The target is the head decoration protein from Lysinibacillus.

Target sequence: MKLNEQVGSYEPNNLVYDTAFPIQAGSAKLKGGQGLLLQGTIIGKNSEGEYLVASSTATTPIIADVILADDVDTGSEPGKSVFAETYISGSFNSDALLTDGTDKVSVHYDVLRTKGIYLKASI

Starting binder, a nanobody (numbered sequentially, not by an antibody scheme): EVQLVESGGGLVQPGRSLTLSCAASGSTSSNFLDGWYRQAPGKQRELVAAIQGNIRRYADSVKGRFTISRDNAKNSIYLQMNSLRPEDTALYYCARTYYGEGPQLYWGQGTQVTVSS

Every structure and binding effect described here was computed rather than measured.

The first variant carried the swap L33D in the binder's CDR1 loop, where Leu33 rested against the target's Leu36 and Leu38. With L33D, the binder was predicted to hold the target far less tightly than the starting design, which served as the template. No reliable bound structure emerged. A charged carboxylate is costly to bury between leucines, which probably explains the loss, and the template stayed as it was.

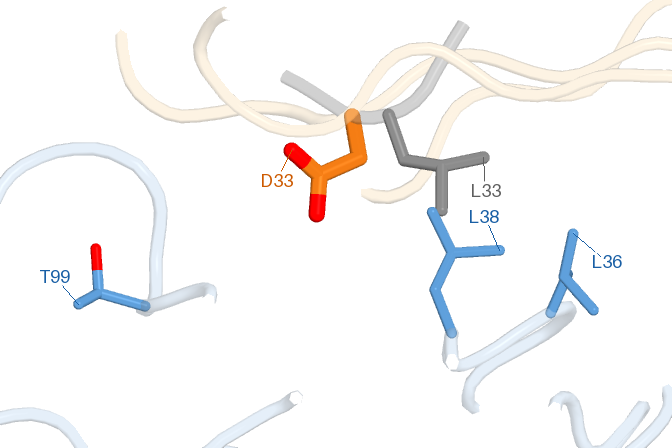
The L33D swap, with the old side chain in gray, the new one in orange, and target residues Leu36, Leu38 and Thr99 in blue. Here and below, any dashes link polar atoms that lie close in one sampled model; some don't hold up in repeat predictions, and the text doesn't count them.

Next came Y99N and L105S, both in CDR3. The binder's Tyr99 hydrogen-bonded to the backbone of target Leu36 and lay against target Leu37, Val53 and Asp100, while its Leu105 touched target Ser76. Compared with the template, the predicted outcome was a loss. Asn99 bonded to the backbone of target Val53, and Ser105 to that of target Gln34 and Gly35, but the earlier packing was gone. Small polar side chains seemed a poor trade for that surface, though neither swap could be blamed alone.

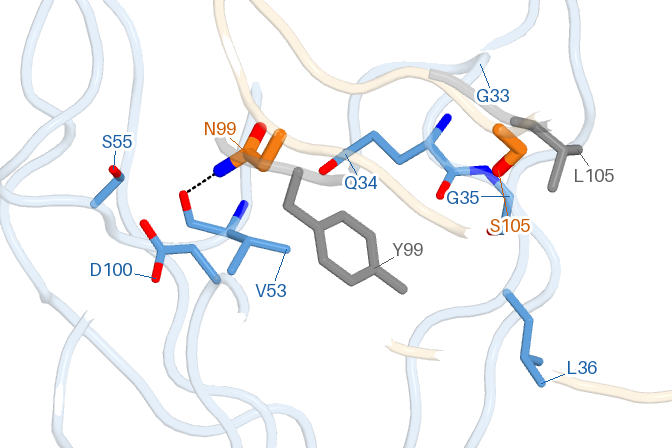
Y99N and L105S, shown with target residues including Gln34, Gly35, Leu36, Val53 and Asp100.

L33V shortened the binder side chain that met target Leu36 and Leu38. Set against the template, this variant's computed binding was inferior. Valine still reached both leucines, so the contacts alone did not explain the drop. It may have filled the space less well than leucine, while its nonpolar character kept the damage milder than with aspartate.

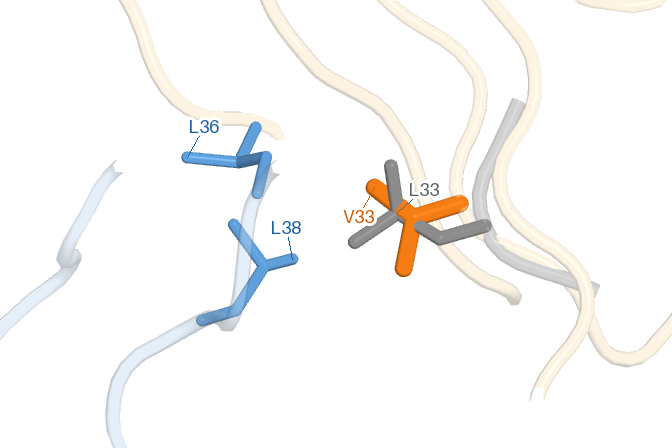
L33V beside the target's Leu36 and Leu38.

Another variant combined R57D in CDR2 with G100N in CDR3. The binder's Arg57 leaned on target Leu38 and formed a salt bridge with target Asp71, and its Gly100 only grazed target Ala58 and Asp100. The modelled effect was a far looser hold, with no trustworthy placement on the target. Aspartate at 57 would be expected to repel Asp71, although replacing a flexible glycine could also have strained CDR3.

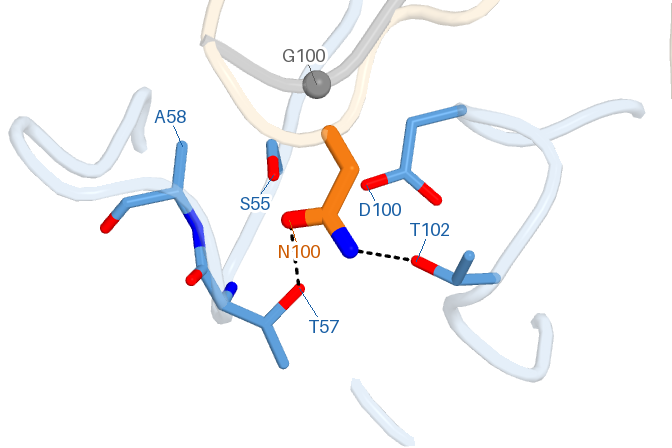
The G100N swap near target Ser55, Thr57, Ala58, Asp100 and Thr102.

Q52S trimmed a CDR2 glutamine that sat against target Leu38 and Leu98. Predicted binding after the swap was on par with that of the template, which was kept. Ser52 just brushed Leu98, and the binder shifted on the target. Either the glutamine's packing contributed little or the new position made up for it.

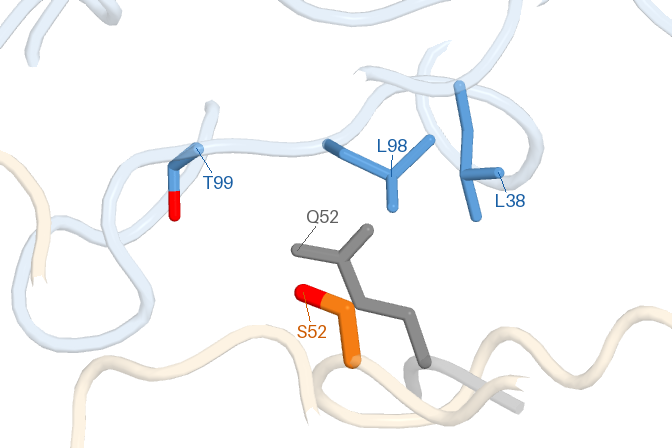
Q52S with the target's Leu38, Leu98 and Thr99.

R57N and P103H were tried together, replacing the arginine paired with target Asp71 and a CDR3 proline that touched target Gln34. The computed affinity trailed the template's by a wide margin, and the complex could not be modelled with confidence. Neutral asparagine cannot form a salt bridge, a plausible cause, but the larger histidine at 103 might have hurt too.

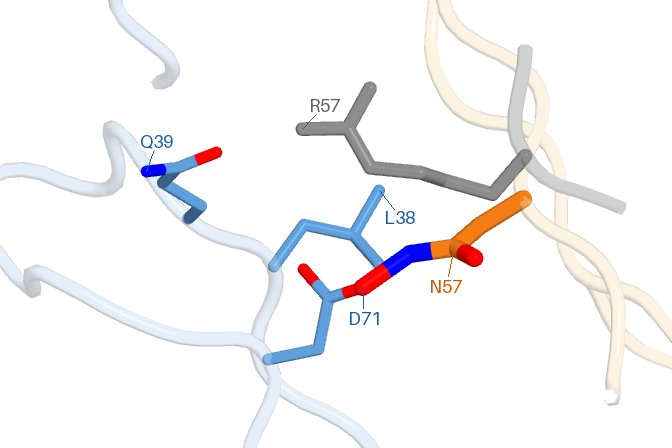
The R57N swap alongside target Leu38, Gln39 and Asp71.

R57M changed only the binder's arginine, with its contacts to target Leu38 and Asp71. With methionine there, the binder appeared in the prediction to bind far less tightly, and no dependable bound arrangement was found. Methionine is long and could in principle still lie against a leucine, so the result pointed to the positive charge as the missing ingredient.

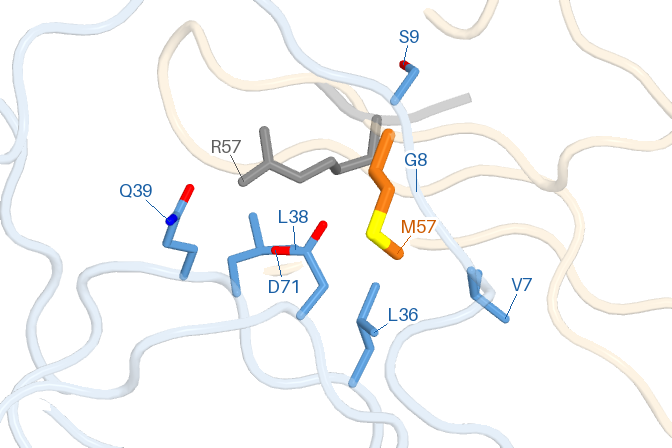
R57M amid target residues including Leu36, Leu38, Gln39 and Asp71.

I55V was then paired with R57D. In CDR2, Ile55 contacted target Leu38 and Leu98, close to the bridge between the binder's Arg57 and target Asp71. Relative to the template, the predicted result was a large loss. The structure was too uncertain to read contacts from. Losing the arginine had been enough for such a drop before, so the effect of the smaller valine remained unknown.

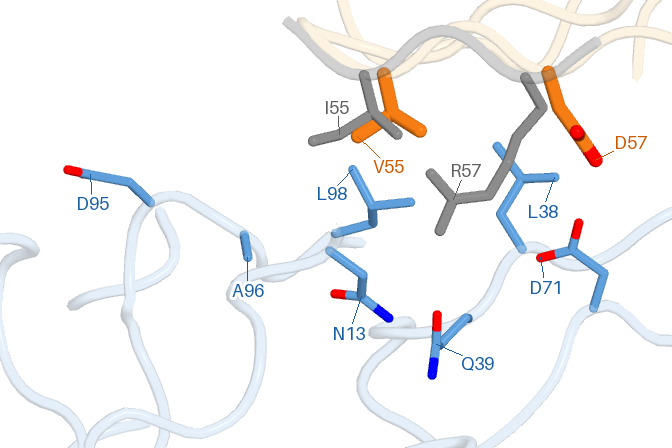
I55V and R57D, with target residues including Leu38, Asp71, Asp95 and Leu98.

The next variant joined F32Y in CDR1 with P103T in CDR3. Phe32 had no lasting contact with the target, and Pro103 lay against target Gln34. Its modelled binding proved superior to the template's, and it became the new template. Tyr32 still made no consistent contact and Thr103 met the same Gln34, so the contacts left the gain unexplained. Releasing proline's backbone constraint may have helped CDR3 settle, but either swap could have been responsible.

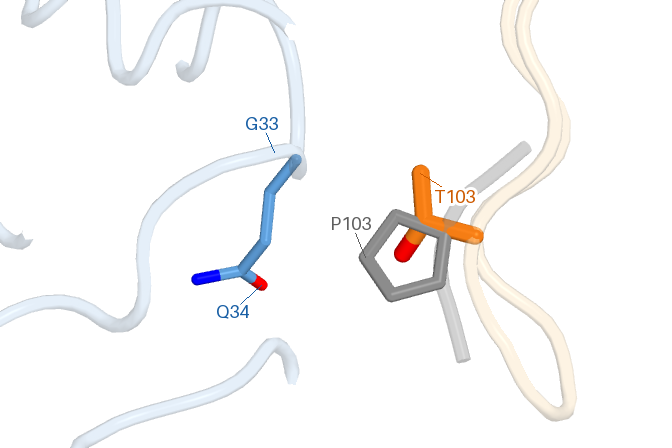
The P103T swap next to target Gly33 and Gln34.

L105F replaced a CDR3 leucine that, in this template, only skimmed target Gly35. The predicted effect on the binder's hold was a much tighter grip, and the swap was carried forward. Phe105 settled against target Gln34 and Gly35. Elsewhere, the binder's Ile55 gained packing with target Leu98, and its Tyr99 formed a backbone-to-backbone hydrogen bond with target Asp100. Glycine leaves the backbone exposed, and a flat ring probably covered it well enough to steady the wider interface.

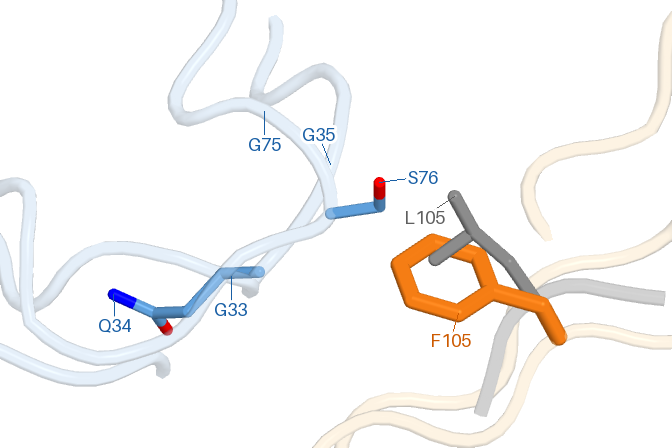
L105F with target Gly33, Gln34, Gly35, Gly75 and Ser76.

F105Q exchanged that ring, which covered target Gln34 and Gly35, for an amide. Computed binding after the swap was worse than the template's. Gln105 kept no stable contact with the target, likely because a flexible polar side chain is content in water and offers no comparable broad face. Phenylalanine stayed.

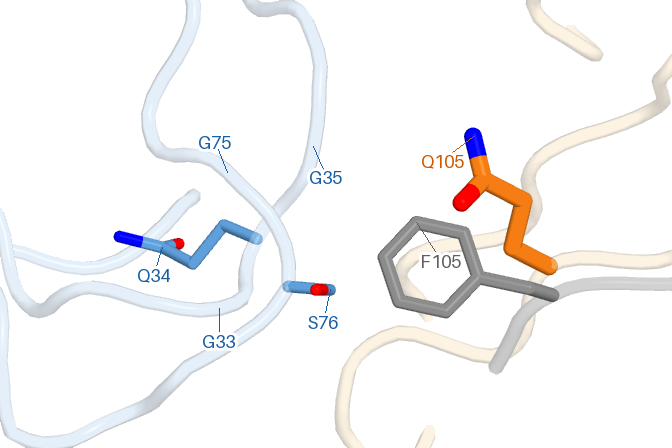
F105Q by the target's Gly33, Gln34, Gly35, Gly75 and Ser76.

T103R altered the binder's threonine that sat on target Gln34. The predicted affinity fell far short of the template's. Arg103 made only glancing contact with target Gly33 and Gln34, and the binder's Phe105 lost its hold on Gln34. New contacts, from framework Leu47 to target Leu36 and from Phe105 to target Ser76, did not compensate. The long side chain may have pushed this part of CDR3 out of place.

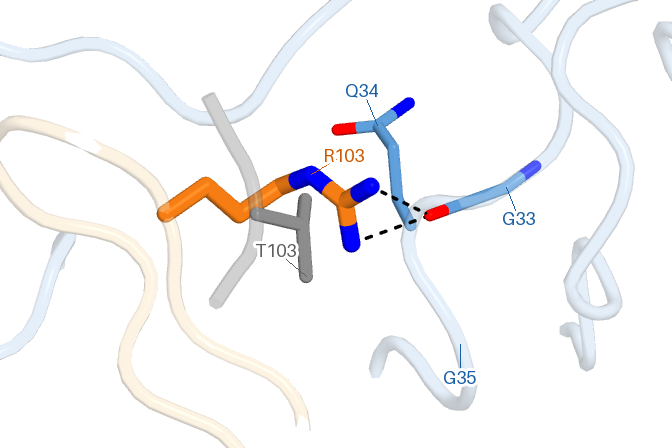
T103R near target Gly33, Gln34 and Gly35.

E101S changed a CDR3 glutamate that touched target Ala58 and hydrogen-bonded to both the backbone and side chain of target Thr59. With serine, the binder was predicted to bind less tightly than the template. Ser101 kept only the bond to the Thr59 backbone, presumably because it lacked the reach for the rest.

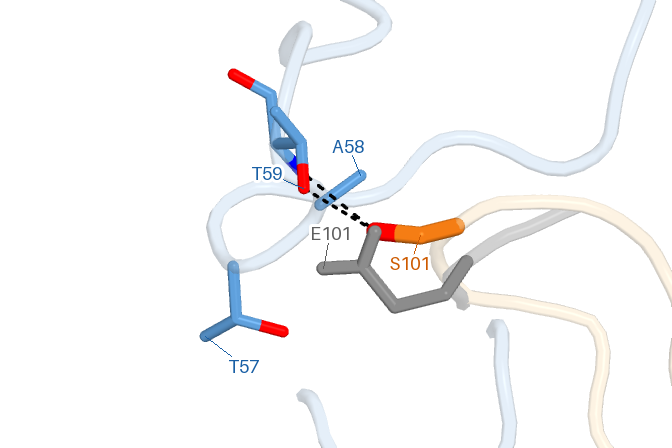
E101S with the target's Thr57, Ala58 and Thr59.

T103H put a histidine in place of the binder's threonine beside target Gln34. With the template as the point of comparison, the computed outcome was a heavy loss. His103 still contacted Gln34, but the binder's Phe105 no longer did. Its Ile55 also left target Leu98, and its Tyr99 lost the backbone bond to target Asp100. Since proline and threonine were accommodated here and arginine and histidine fared badly, the position seemed to need a compact residue.

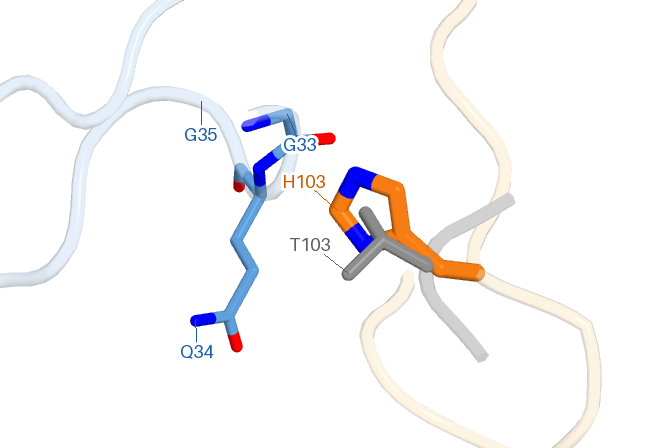
T103H beside target Gly33, Gln34 and Gly35.

Y99W enlarged the CDR3 ring that lay against target Leu37, Val53 and Asp100 and hydrogen-bonded to the backbone of target Leu36. Set against the template, the variant showed superior predicted binding and took its place. Trp99 preserved the packing and the backbone bond to Asp100, while its other hydrogen bond moved to the backbone of target Gln34. The binder's Phe105 gained contact with target Gly33, although its Glu101 lost the bonds to target Thr59. The broader indole probably filled this site well enough to outweigh that cost.

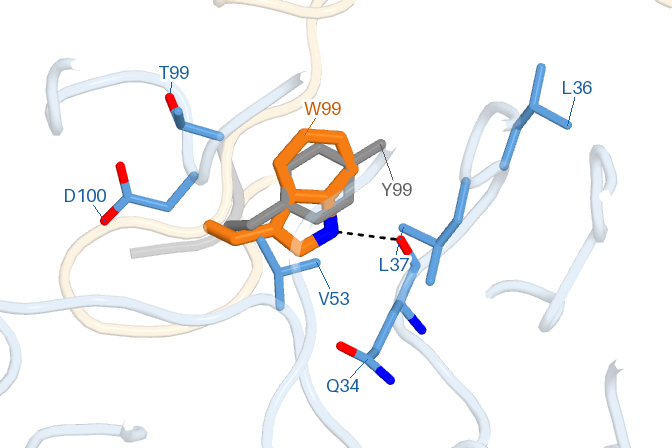
Y99W among target Gln34, Leu36, Leu37, Val53, Thr99 and Asp100.

R57K substituted lysine for the binder's arginine at target Leu38 and Asp71. The modelled hold was neither clearly tighter nor looser, so the template retained arginine. Lys57 reproduced both the packing and the salt bridge. Together with the methionine result, this suggested that a positive charge on a long side chain mattered more than arginine's particular shape.

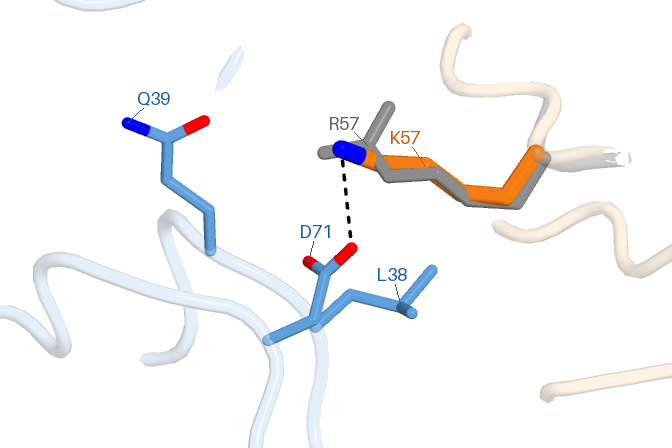
R57K with target Leu38, Gln39 and Asp71.

N54D and R57Y came together in CDR2, where Asn54 hydrogen-bonded to the backbone of target Asp95 and Arg57 engaged target Leu38 and Asp71. Predicted binding was far worse than the template's. Asp54 had no persistent contact, and Tyr57 scarcely reached Leu38 and Asp71. The missing salt bridge fitted the earlier losses at 57, though placing an acid near target Asp95 may have added to the cost.

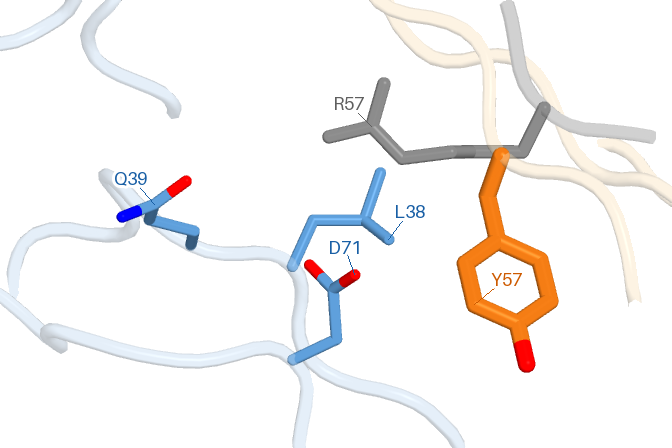
The R57Y swap by the target's Leu38, Gln39 and Asp71.

D34M in CDR1 was combined with W99Y. The binder's Asp34 made no regular target contact, while its Trp99 lay against target Leu37, Val53 and Asp100 and bonded to the backbones of target Gln34 and Asp100. The computed affinity lagged far behind the template's. Tyr99 kept the packing and bonded to target Leu36 again, and the binder's Glu101 regained target Thr59. However, binder residues 99 and 100 lost their backbone bonds to target Asp100, Asn54 let go of target Asp95, and Arg57 slipped off target Leu38. Undoing the tryptophan likely explains part of the drop. Its size hinted that Met34 also hurt, but that swap was never tested alone.

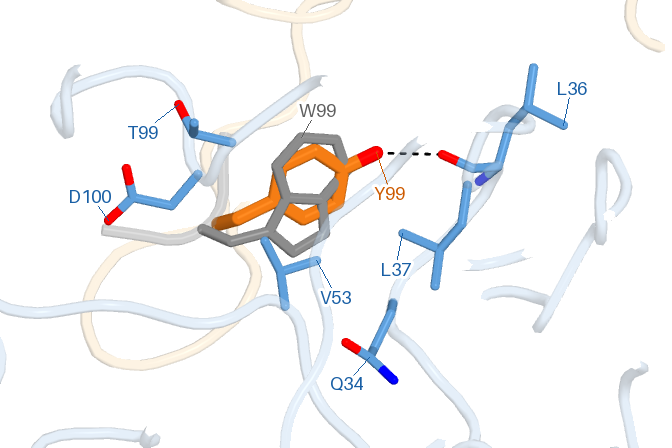
The W99Y swap with target Gln34, Leu36, Leu37, Val53, Thr99 and Asp100.

The best design overall carried F32Y, Y99W, P103T and L105F. Its interface was modelled with confidence, and it was predicted to bind far better than the starting nanobody.

Final sequence: EVQLVESGGGLVQPGRSLTLSCAASGSTSSNYLDGWYRQAPGKQRELVAAIQGNIRRYADSVKGRFTISRDNAKNSIYLQMNSLRPEDTALYYCARTYWGEGTQFYWGQGTQVTVSS

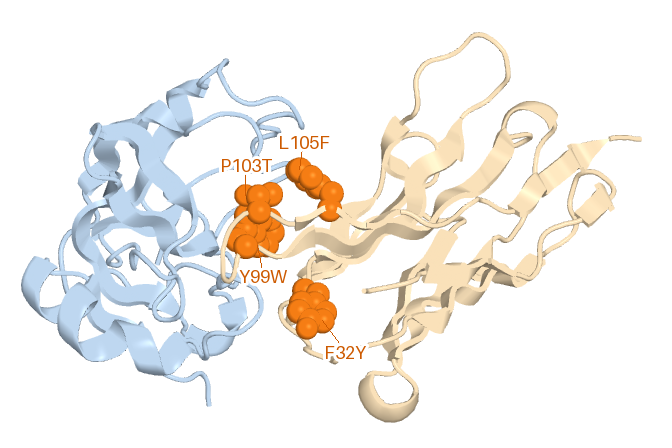
The whole final complex, with the target in pale blue, the binder in pale orange and the side chains that differ from the start as orange spheres.

For this target, the predictions favor a binder that combines a salt bridge with broad nonpolar packing. Binder position 57 needs a long, positively charged side chain, arginine or lysine, to meet target Asp71. Position 33 does best with leucine against target Leu36 and Leu38. In CDR3, large aromatic rings are preferred: tryptophan at 99 against target Leu37, Val53 and Asp100, and phenylalanine at 105 over the target's Gly33 to Gly35 stretch.

Between those rings, binder position 103 appears best kept compact. Threonine there was favored together with Tyr32, which touched target Gly101 in the final model, though their contributions were never separated. Glutamate was preferred to serine at binder position 101, at least alongside Tyr99, while position 52 tolerated serine. The predictions argue against neutral or acidic residues at 57, a shorter or acidic side chain at 33, bulk at 103, and small or flexible polar residues in place of the CDR3 rings.